# Nanobody mutations against a Brachyspira Rrf2 family regulator

The target was an Rrf2 family transcriptional regulator from Brachyspira.

Target sequence: MMYKIKVKSKYLTGINKMIIWVLNNDYHRPKDIFNILKIFYSNTLKIYIQNMLELNLLCIKKVNGIGGIYVNKNFDGEYFYLNIEDDSINLNSLDKKEKCKIIKNNLINKSTIKALSLKNISVCY

Starting nanobody, numbered sequentially along the chain: QVQLQESGGGLVQPGGSLRLSCAASGDISGVLRSGWYRQAPGHQRELVAVKSNVLPDKYTESVKGRFTISRDNARKMVYLQMNSLKPEDTAVYYCNARILLFGSDDVSLEDYWGQGTQVTVSS

The two are predicted to dock like this:
Amino acid sequence: MMYKIKVKSKYLTGINKMIIWVLNNDYHRPKDIFNILKIFYSNTLKIYIQNMLELNLLCIKKVNGIGGIYVNKNFDGEYFYLNIEDDSINLNSLDKKEKCKIIKNNLINKSTIKALSLKNISVCY
Amino acid sequence: QVQLQESGGGLVQPGGSLRLSCAASGDISGVLRSGWYRQAPGHQRELVAVKSNVLPDKYTESVKGRFTISRDNARKMVYLQMNSLKPEDTAVYYCNARILLFGSDDVSLEDYWGQGTQVTVSS
């Protein structure tokens, strides 16, 4: 099943937020991104970008044959959405509160929170 | 550049087990996900299992509880442990890796595929 998990953008902190800020200021090519954020090691930035791509916060687009990094259109400025496929849990038989608890604990737990440098996420539905 | 090679296929009786291996060569530092797909004659290639860096493992319904994907980053290996094999599991199994490639002035997201290894489940 595909789950769309709504997260408030204020819970996104640290390097993830700086990367989004750079992209929102229309810098999409690795050279520019890494130069603006050169206080961080480029391998650290690559890891964050990889994790954010995997979580569908970012996407890759080709413009005039050149690949760049963009904020995914699922970001609306206040919230962003995580699309997670997981077939291990049937959520249709649960009420809304139990769905949110299970999604938070099982689908976006340690790995997702660590990868995004999130603090105290709130699952919205 | 990146090359994937499967091994471990073969003929096995129903209820038997096989372990598929996928060896990667080249720069795999940008791997976002690794996976196993299969294709039976007359069918489209279908997802079997996916391992990613930050999401739970994903399996197609027909193999849940029987197949396990794992990864050894130090050895550049991805494995598929296949237990309780059924005739319906007969197919060519393909290893896949989706890799983020950073150039100096661009970035791309590429899929790499192995050549495939045959798994035949027959008495």
């Amino acid at each position: 099943m595909m789950y769309k998990i709504k997260v408030k953008s204020k819970y996104l902190t640290g390097i993830n937020k700086m990367i989004i800020w750079v992209l929102n200021n229309d810098y999409h090519r690795p050279k520019d991104i890494f130069n603006i954020l050169k206080i961080f090691y480029s391998n650290t930035l690559k890891i964050y970008i990889q994790n954010m791509l995997e979580l569908n916060l970012l996407c890759i687009k080709k413009v005039n044959g050149i690949g760049g990094i963009y904020v995914n259109k699922n970001f609306d400025g206040e919230y962003f959405y995580l699309n997670i496929e997981d077939d291990s849990i049937n959520l249709n038989s649960l009420d809304k509160k139990e769905k949110c608890k299970i999604i938070k604990n099982n689908l976006i737990n340690k790995s997702t929170i660590k990868a995004l440098s999130l603090k105290n996420i709130s699952v919205c539905y | 550049q990146v090359q994937l090679q499967e091994s471990g296929g073969g003929l096995v009786q129903p209820g038997g087990s096989l372990r598929l291996s996928c060896a990667a060569s080249g720069d795999i530092s940008g791997v976002l996900r690794s996976g196993w797909y299969r294709q039976a004659p007359g069918h489209q290639r279908e997802l079997v299992a996916v391992k990613s860096n930050v999401l739970p493992d994903k399996y197609t319904e027909s193999v849940k509880g029987r197949f396990t994907i794992s990864r050894d980053n130090a050895r550049k290996m991805v494995y598929l442990q296949m237990n309780s094999l059924k005739p319906e599991d007969t197919a060519v199994y393909y290893c896949n890796a989706r890799i983020l490639l950073f150039g100096s002035d661009d970035v791309s997201l590429e899929d790499y595929w192995g050549q495939g290894t045959q798994v035949t489940v027959s008495s």

Every structure and binding effect described here was predicted by computation, not measured.

## Around the three CDR loops

The first mutant was P56N/D106P/S108G. In the binder, P56 of CDR2 had no stable partner, while in CDR3 D106 lay against target G67 and S108 grazed target I60. Predicted binding deteriorated sharply versus the starting design. The mutant could not be placed reliably on the target, so there were no contacts to explain the loss or single out a mutation.

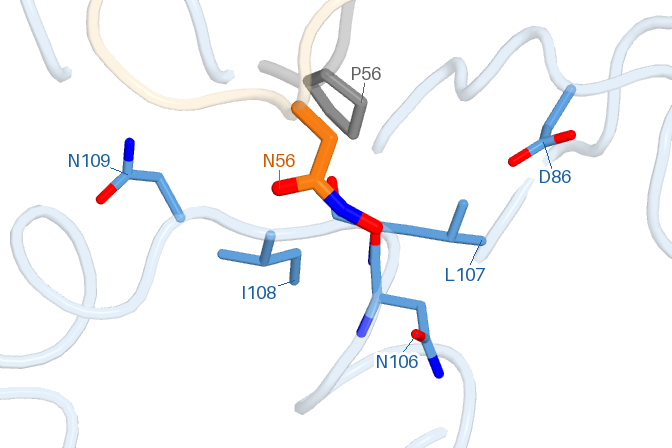
P56N is shown near target D86, N106, L107 and N109, with the old side chain gray, the new one orange and target residues blue. Only one of the repeated predictions is pictured each time, with dashes for its possible hydrogen bonds; the text counts only contacts that most of the models share.

L32R replaced a CDR1 leucine that rested on target Q50. With this mutation, the binder's predicted affinity slipped. The arginine only brushed target L53 and E54, and binder S52 lost its hydrogen bond to that glutamate. A long, charged side chain probably sat less well against this helix than a compact hydrophobic one.

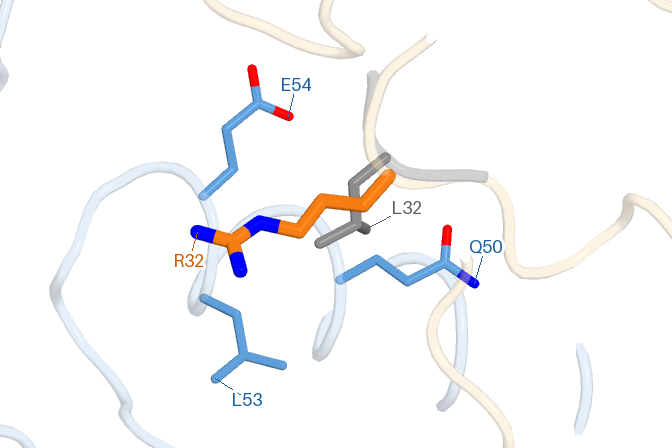
L32R is shown beside target Q50, L53 and E54.

The binder was next altered by L32Q/D105F/V107S. Its L32 had contacted target Q50, D105 had formed a salt bridge with target R29, and V107 had nestled among target P30, I60, G67, G68 and I69. Its modelled grip loosened greatly. Q32 moved to target E54, F105 traded target R29 for K31, and S107 kept only the backbone hydrogen bond to target G67. Losing the valine's packing and the salt bridge could both have mattered.

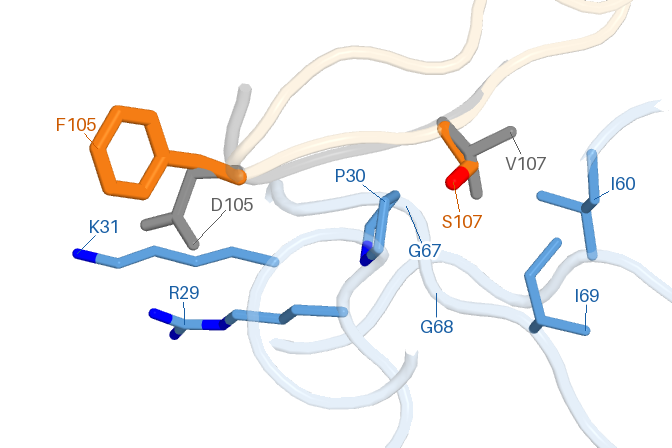
V107S and D105F are shown with target R29, P30, K31, I60 and G67.

N53L changed a CDR2 residue whose backbone hydrogen-bonded to target E54. The change hurt predicted binding. That bond survived, and the only contact lost was between binder V54 and target A115, so the contacts offered little explanation.

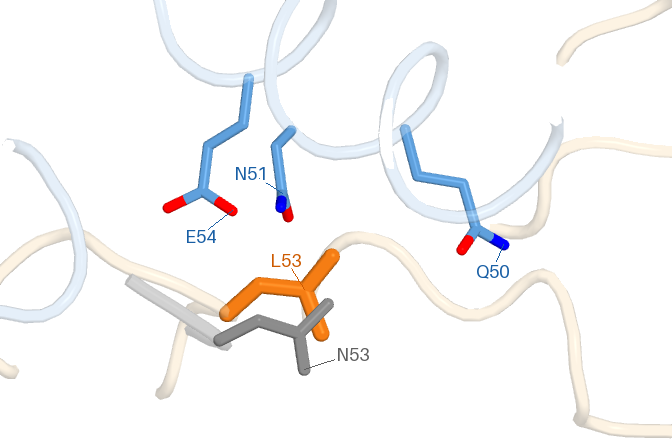
N53L is shown near target Q50, N51 and E54.

## The Q50 helix and its neighbours

L32I/K58R/L100V was also made on the starting design. Binder L32 had touched target Q50, K58 had leaned on target E85, and L100 had spanned target Q50, L53 and I60. The computed consequence for complex formation was a gain, and this mutant became the running best.

I32 still met target Q50, and V100 kept target Q50 and L53. R58 hydrogen-bonded to the target's E85 backbone and reached D86. Nearby, binder P56 settled against target N106 and L107, although binder K64 and D105 lost their salt bridges. A better seated CDR2 may have outweighed those losses, but no single mutation could be credited.

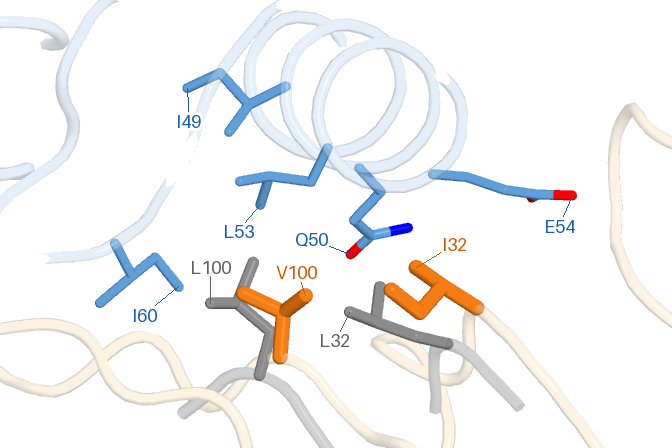
L100V and L32I are shown with target Q50, L53, E54 and I60.

I32L/L55V/V100I revisited this surface. Binder I32 had contacted target Q50, V100 target Q50 and L53, and binder L55 the target's E54, L55 and I84. Per the model, the combination probably impaired recognition. L32 and I100 both met target Q50, but V55 lacked the contact with target L55 and the backbone bond to E54. Binder P56 also left target N106, suggesting a less snug CDR2, though any of the mutations could have been responsible.

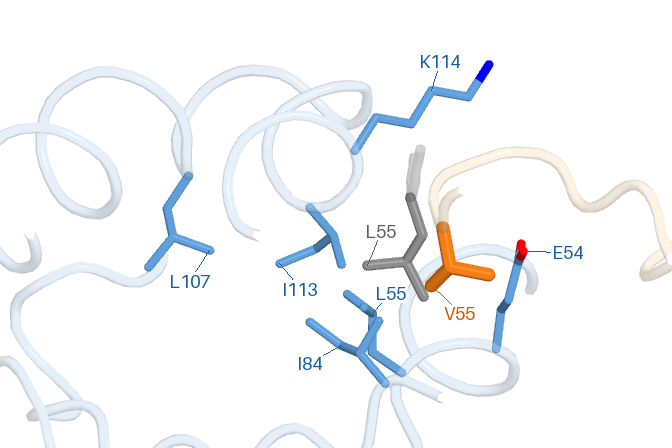
Binder L55V is shown among target E54, L55, I84 and L107.

## The tip of CDR3

In S29D/F102E/S104T, the two binder serines had made only glancing contacts, S29 with target Q50 and S104 with target K31. Binder F102 had lain among target P30, F34, K46, I49 and Q50. Predicted binding deteriorated steeply versus the running best. E102 retained only target P30, while D29 and T104 stayed peripheral. The likeliest cause was a carboxylate replacing an aromatic ring in a largely hydrophobic patch, although F102E was not tested alone.

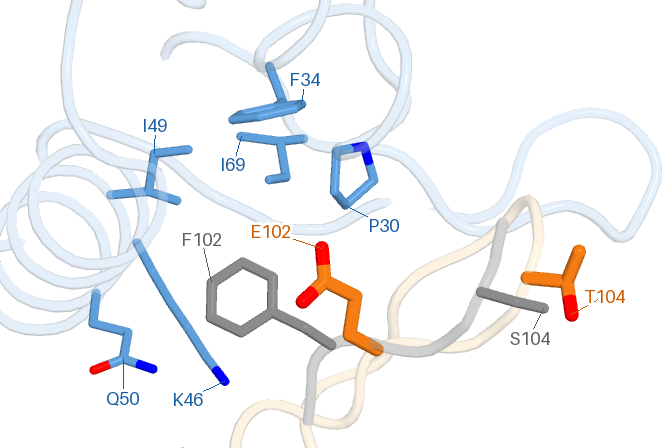
F102E and S104T are shown with target P30, F34, K46, I49 and Q50.

S104Y put a large ring in place of the serine that skimmed target K31. Here the predicted affinity was roughly preserved, and the mutation was not carried forward. The tyrosine lay against that lysine, their backbones hydrogen-bonded, and binder D105 regained its salt bridge to target R29, while binder V54 lost target T112. The added contacts brought no clear benefit.

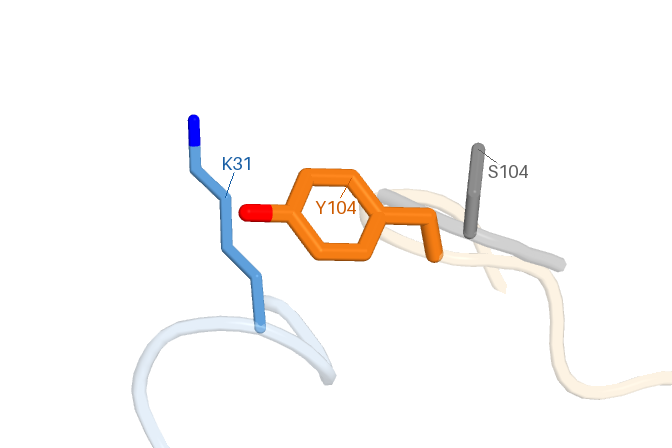
S104Y is shown next to target K31.

The binder was then altered by F102W, enlarging the ring that sat against target P30, F34, K46, I49 and Q50. Its predicted grip tightened, making this the new running best. The tryptophan kept the packing against target P30, F34, K46 and I49 and hydrogen-bonded to Q50, while the salt bridge from binder D105 to target R29 returned. An indole probably suited this site because it offers both a broad nonpolar face and an NH donor for the polar rim.

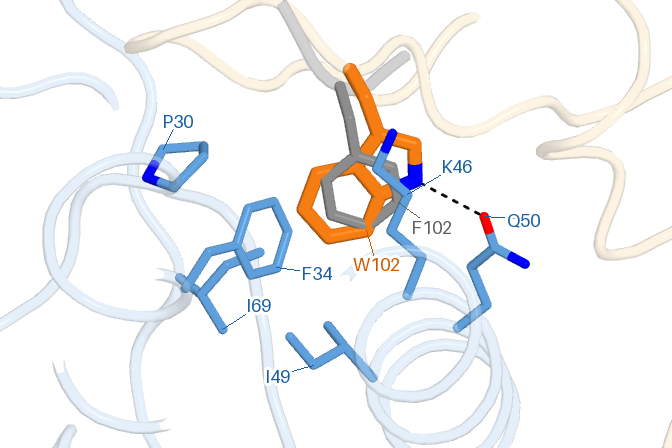
F102W is shown among target P30, F34, K46, I49 and Q50.

## CDR2, CDR1 and the patch around target G67

V54W/R58K/V107I changed three well-connected binder residues. V54 had rested on target N51, E54 and L55, with backbone bonds to E54, N109 and T112. R58 had paired with target D86, and V107 had filled the patch formed by target P30, I60, G68 and I69. The changes hurt computed binding.

W54 hydrogen-bonded to target N51 and reached S111 and A115, but gave up the bonds to N109 and T112. K58 lacked the salt bridge, and I107 lost target P30. Any of these losses might have outweighed the larger ring's new contacts.

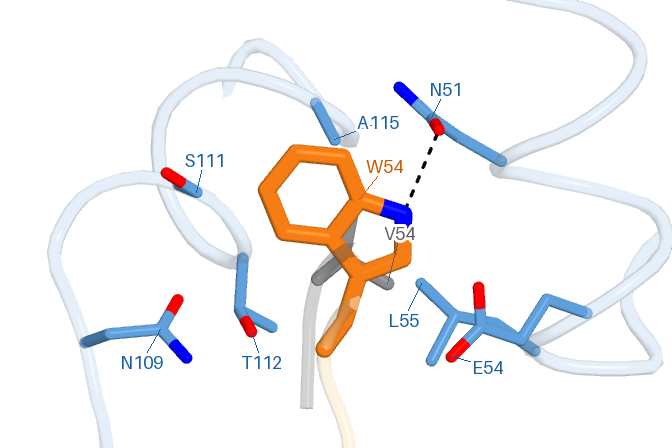
V54W is shown with target N51, E54, N109, S111, T112 and A115.

L55I/R58P/V107E replaced the binder leucine lying on target E54, L55 and I84, the arginine paired with target D86, and the valine beside target I60 and I69. According to the model, recognition was probably impaired severely. The binder shifted on the target: I55 held only target E54, P58 had no lasting partner, and E107 kept only target P30. Binder N53 and V54 also lost their backbone bonds to target E54. Proline may have distorted CDR2, and glutamate was probably a poor match for a nonpolar patch.

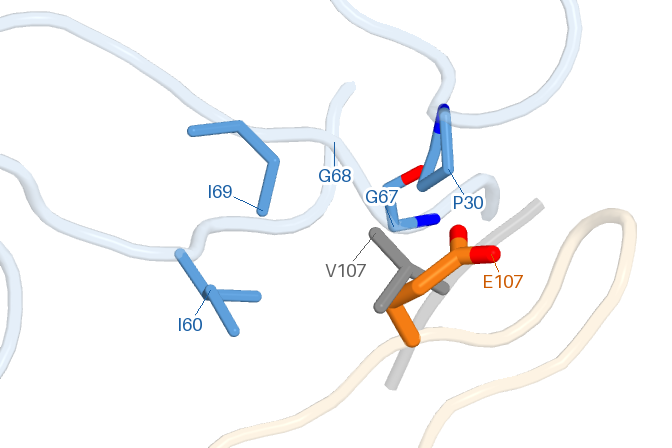
V107E is shown with target P30, I60, G67, G68 and I69.

G30K added a side chain to a CDR1 glycine that scarcely reached target Q50. The predicted consequence for complex formation was a loss. The lysine made only marginal contact with target N43, K46 and Q50. Elsewhere, binder V54 lost its backbone bond to target E54, and binder E61 approached the like-charged target D87, although binder K64 gained a salt bridge there. The cost may have been indirect, or may have come from placing a positive charge near target K46.

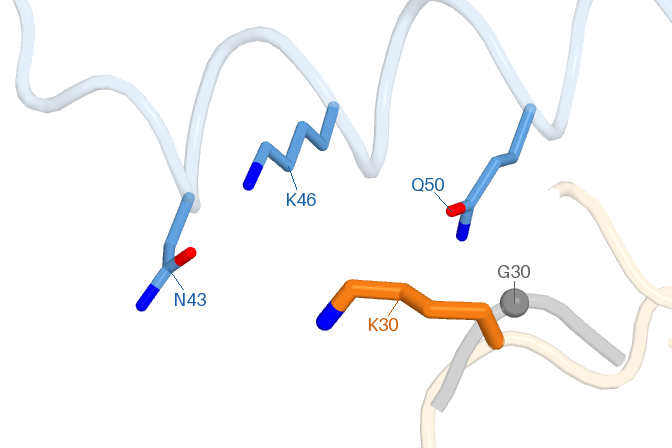
G30K is shown near target N43, K46 and Q50.

V54I slightly enlarged the valine resting on target N51, E54 and L55. Predicted binding held about steady versus the running best, which stayed unchanged. Isoleucine kept those neighbours and the backbone bonds to target E54 and T112, though binder S52 lost its hydrogen bond. The site apparently had room for another carbon without rewarding it.

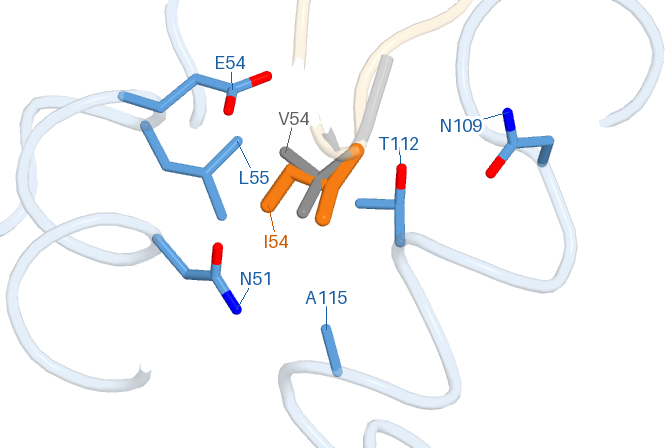
V54I is shown with target N51, E54, L55 and T112.

P56V exchanged the proline lying against target N106 and L107. With this swap, expected affinity was essentially preserved, and the running best kept its proline. Valine held both contacts, reached target N109 and formed a backbone hydrogen bond with target L107. That bond may have been offset by the loss of proline's rigidity.

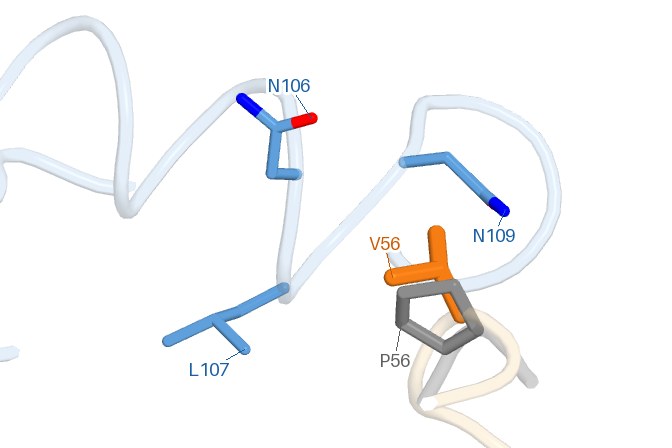
P56V is shown beside target N106, L107 and N109.

V107D changed only the valine seated among target P30, I60, G68 and I69. It hurt predicted binding badly. Aspartate kept the backbone bond to target G67 and took over the salt bridge with target R29 from binder D105. However, the valine's packing disappeared, and binder W102 lost target F34. Together with the mutants carrying serine or glutamate here, this suggested that polar bonds could not replace a nonpolar side chain at this position.

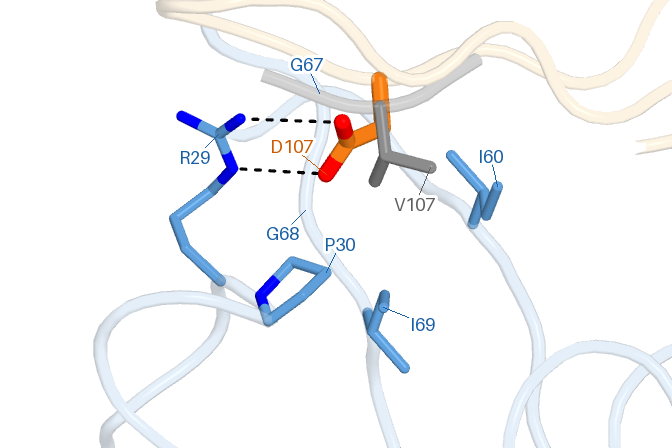
V107D is shown with target R29, P30, I60, G67 and I69.

In V54L/L55Q/D106S, binder V54 had lain on target N51, E54 and L55, binder L55 on target E54, L55 and I84, and binder D106 on target G67. The combination was about neutral for modelled binding and was not kept. L54 added target A115, Q55 lost target I84 but hydrogen-bonded to the E54 backbone, and S106 bonded to the backbone of target G67. Binder R58 also gained a salt bridge with target E85. New polar contacts may have balanced the lost packing.

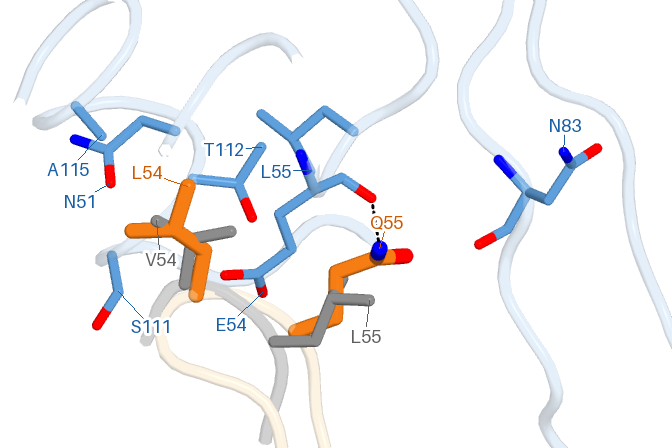
Binder V54L and L55Q are shown with target N51, E54, L55, T112 and A115.

## The whole interface

The overall best design carried L32I/K58R/L100V/F102W. It was predicted to bind far better than the start, with a confidently modelled interface.

Final sequence: QVQLQESGGGLVQPGGSLRLSCAASGDISGVIRSGWYRQAPGHQRELVAVKSNVLPDRYTESVKGRFTISRDNARKMVYLQMNSLKPEDTAVYYCNARIVLWGSDDVSLEDYWGQGTQVTVSS

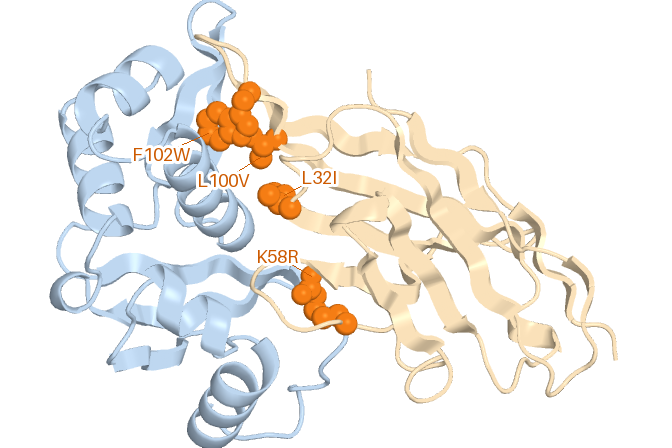
The final complex is shown with the target pale blue, the binder pale orange and the side chains that differ from the start as orange spheres.

The predictions favored two hydrophobic anchors in the binder's CDR3. One was an aromatic at 102, preferably tryptophan, against target P30, F34, K46 and I49. The other was valine at 107, against target P30, I60 and I69. Every mutant with an acidic residue at either anchor fared far worse.

In CDR2, they favored a backbone hydrogen-bonded to target E54, with asparagine retained at binder 53 and a modest aliphatic side chain at 54. Arginine at binder 58, facing target E85 and D86, was favored as a set with isoleucine at 32 and valine at 100, both against target Q50. Binder positions 56 and 104 tolerated valine and tyrosine, respectively, without gain. The predictions argued against long, positive side chains at binder 30 and 32, and against giving up an anchor's packing for a salt bridge.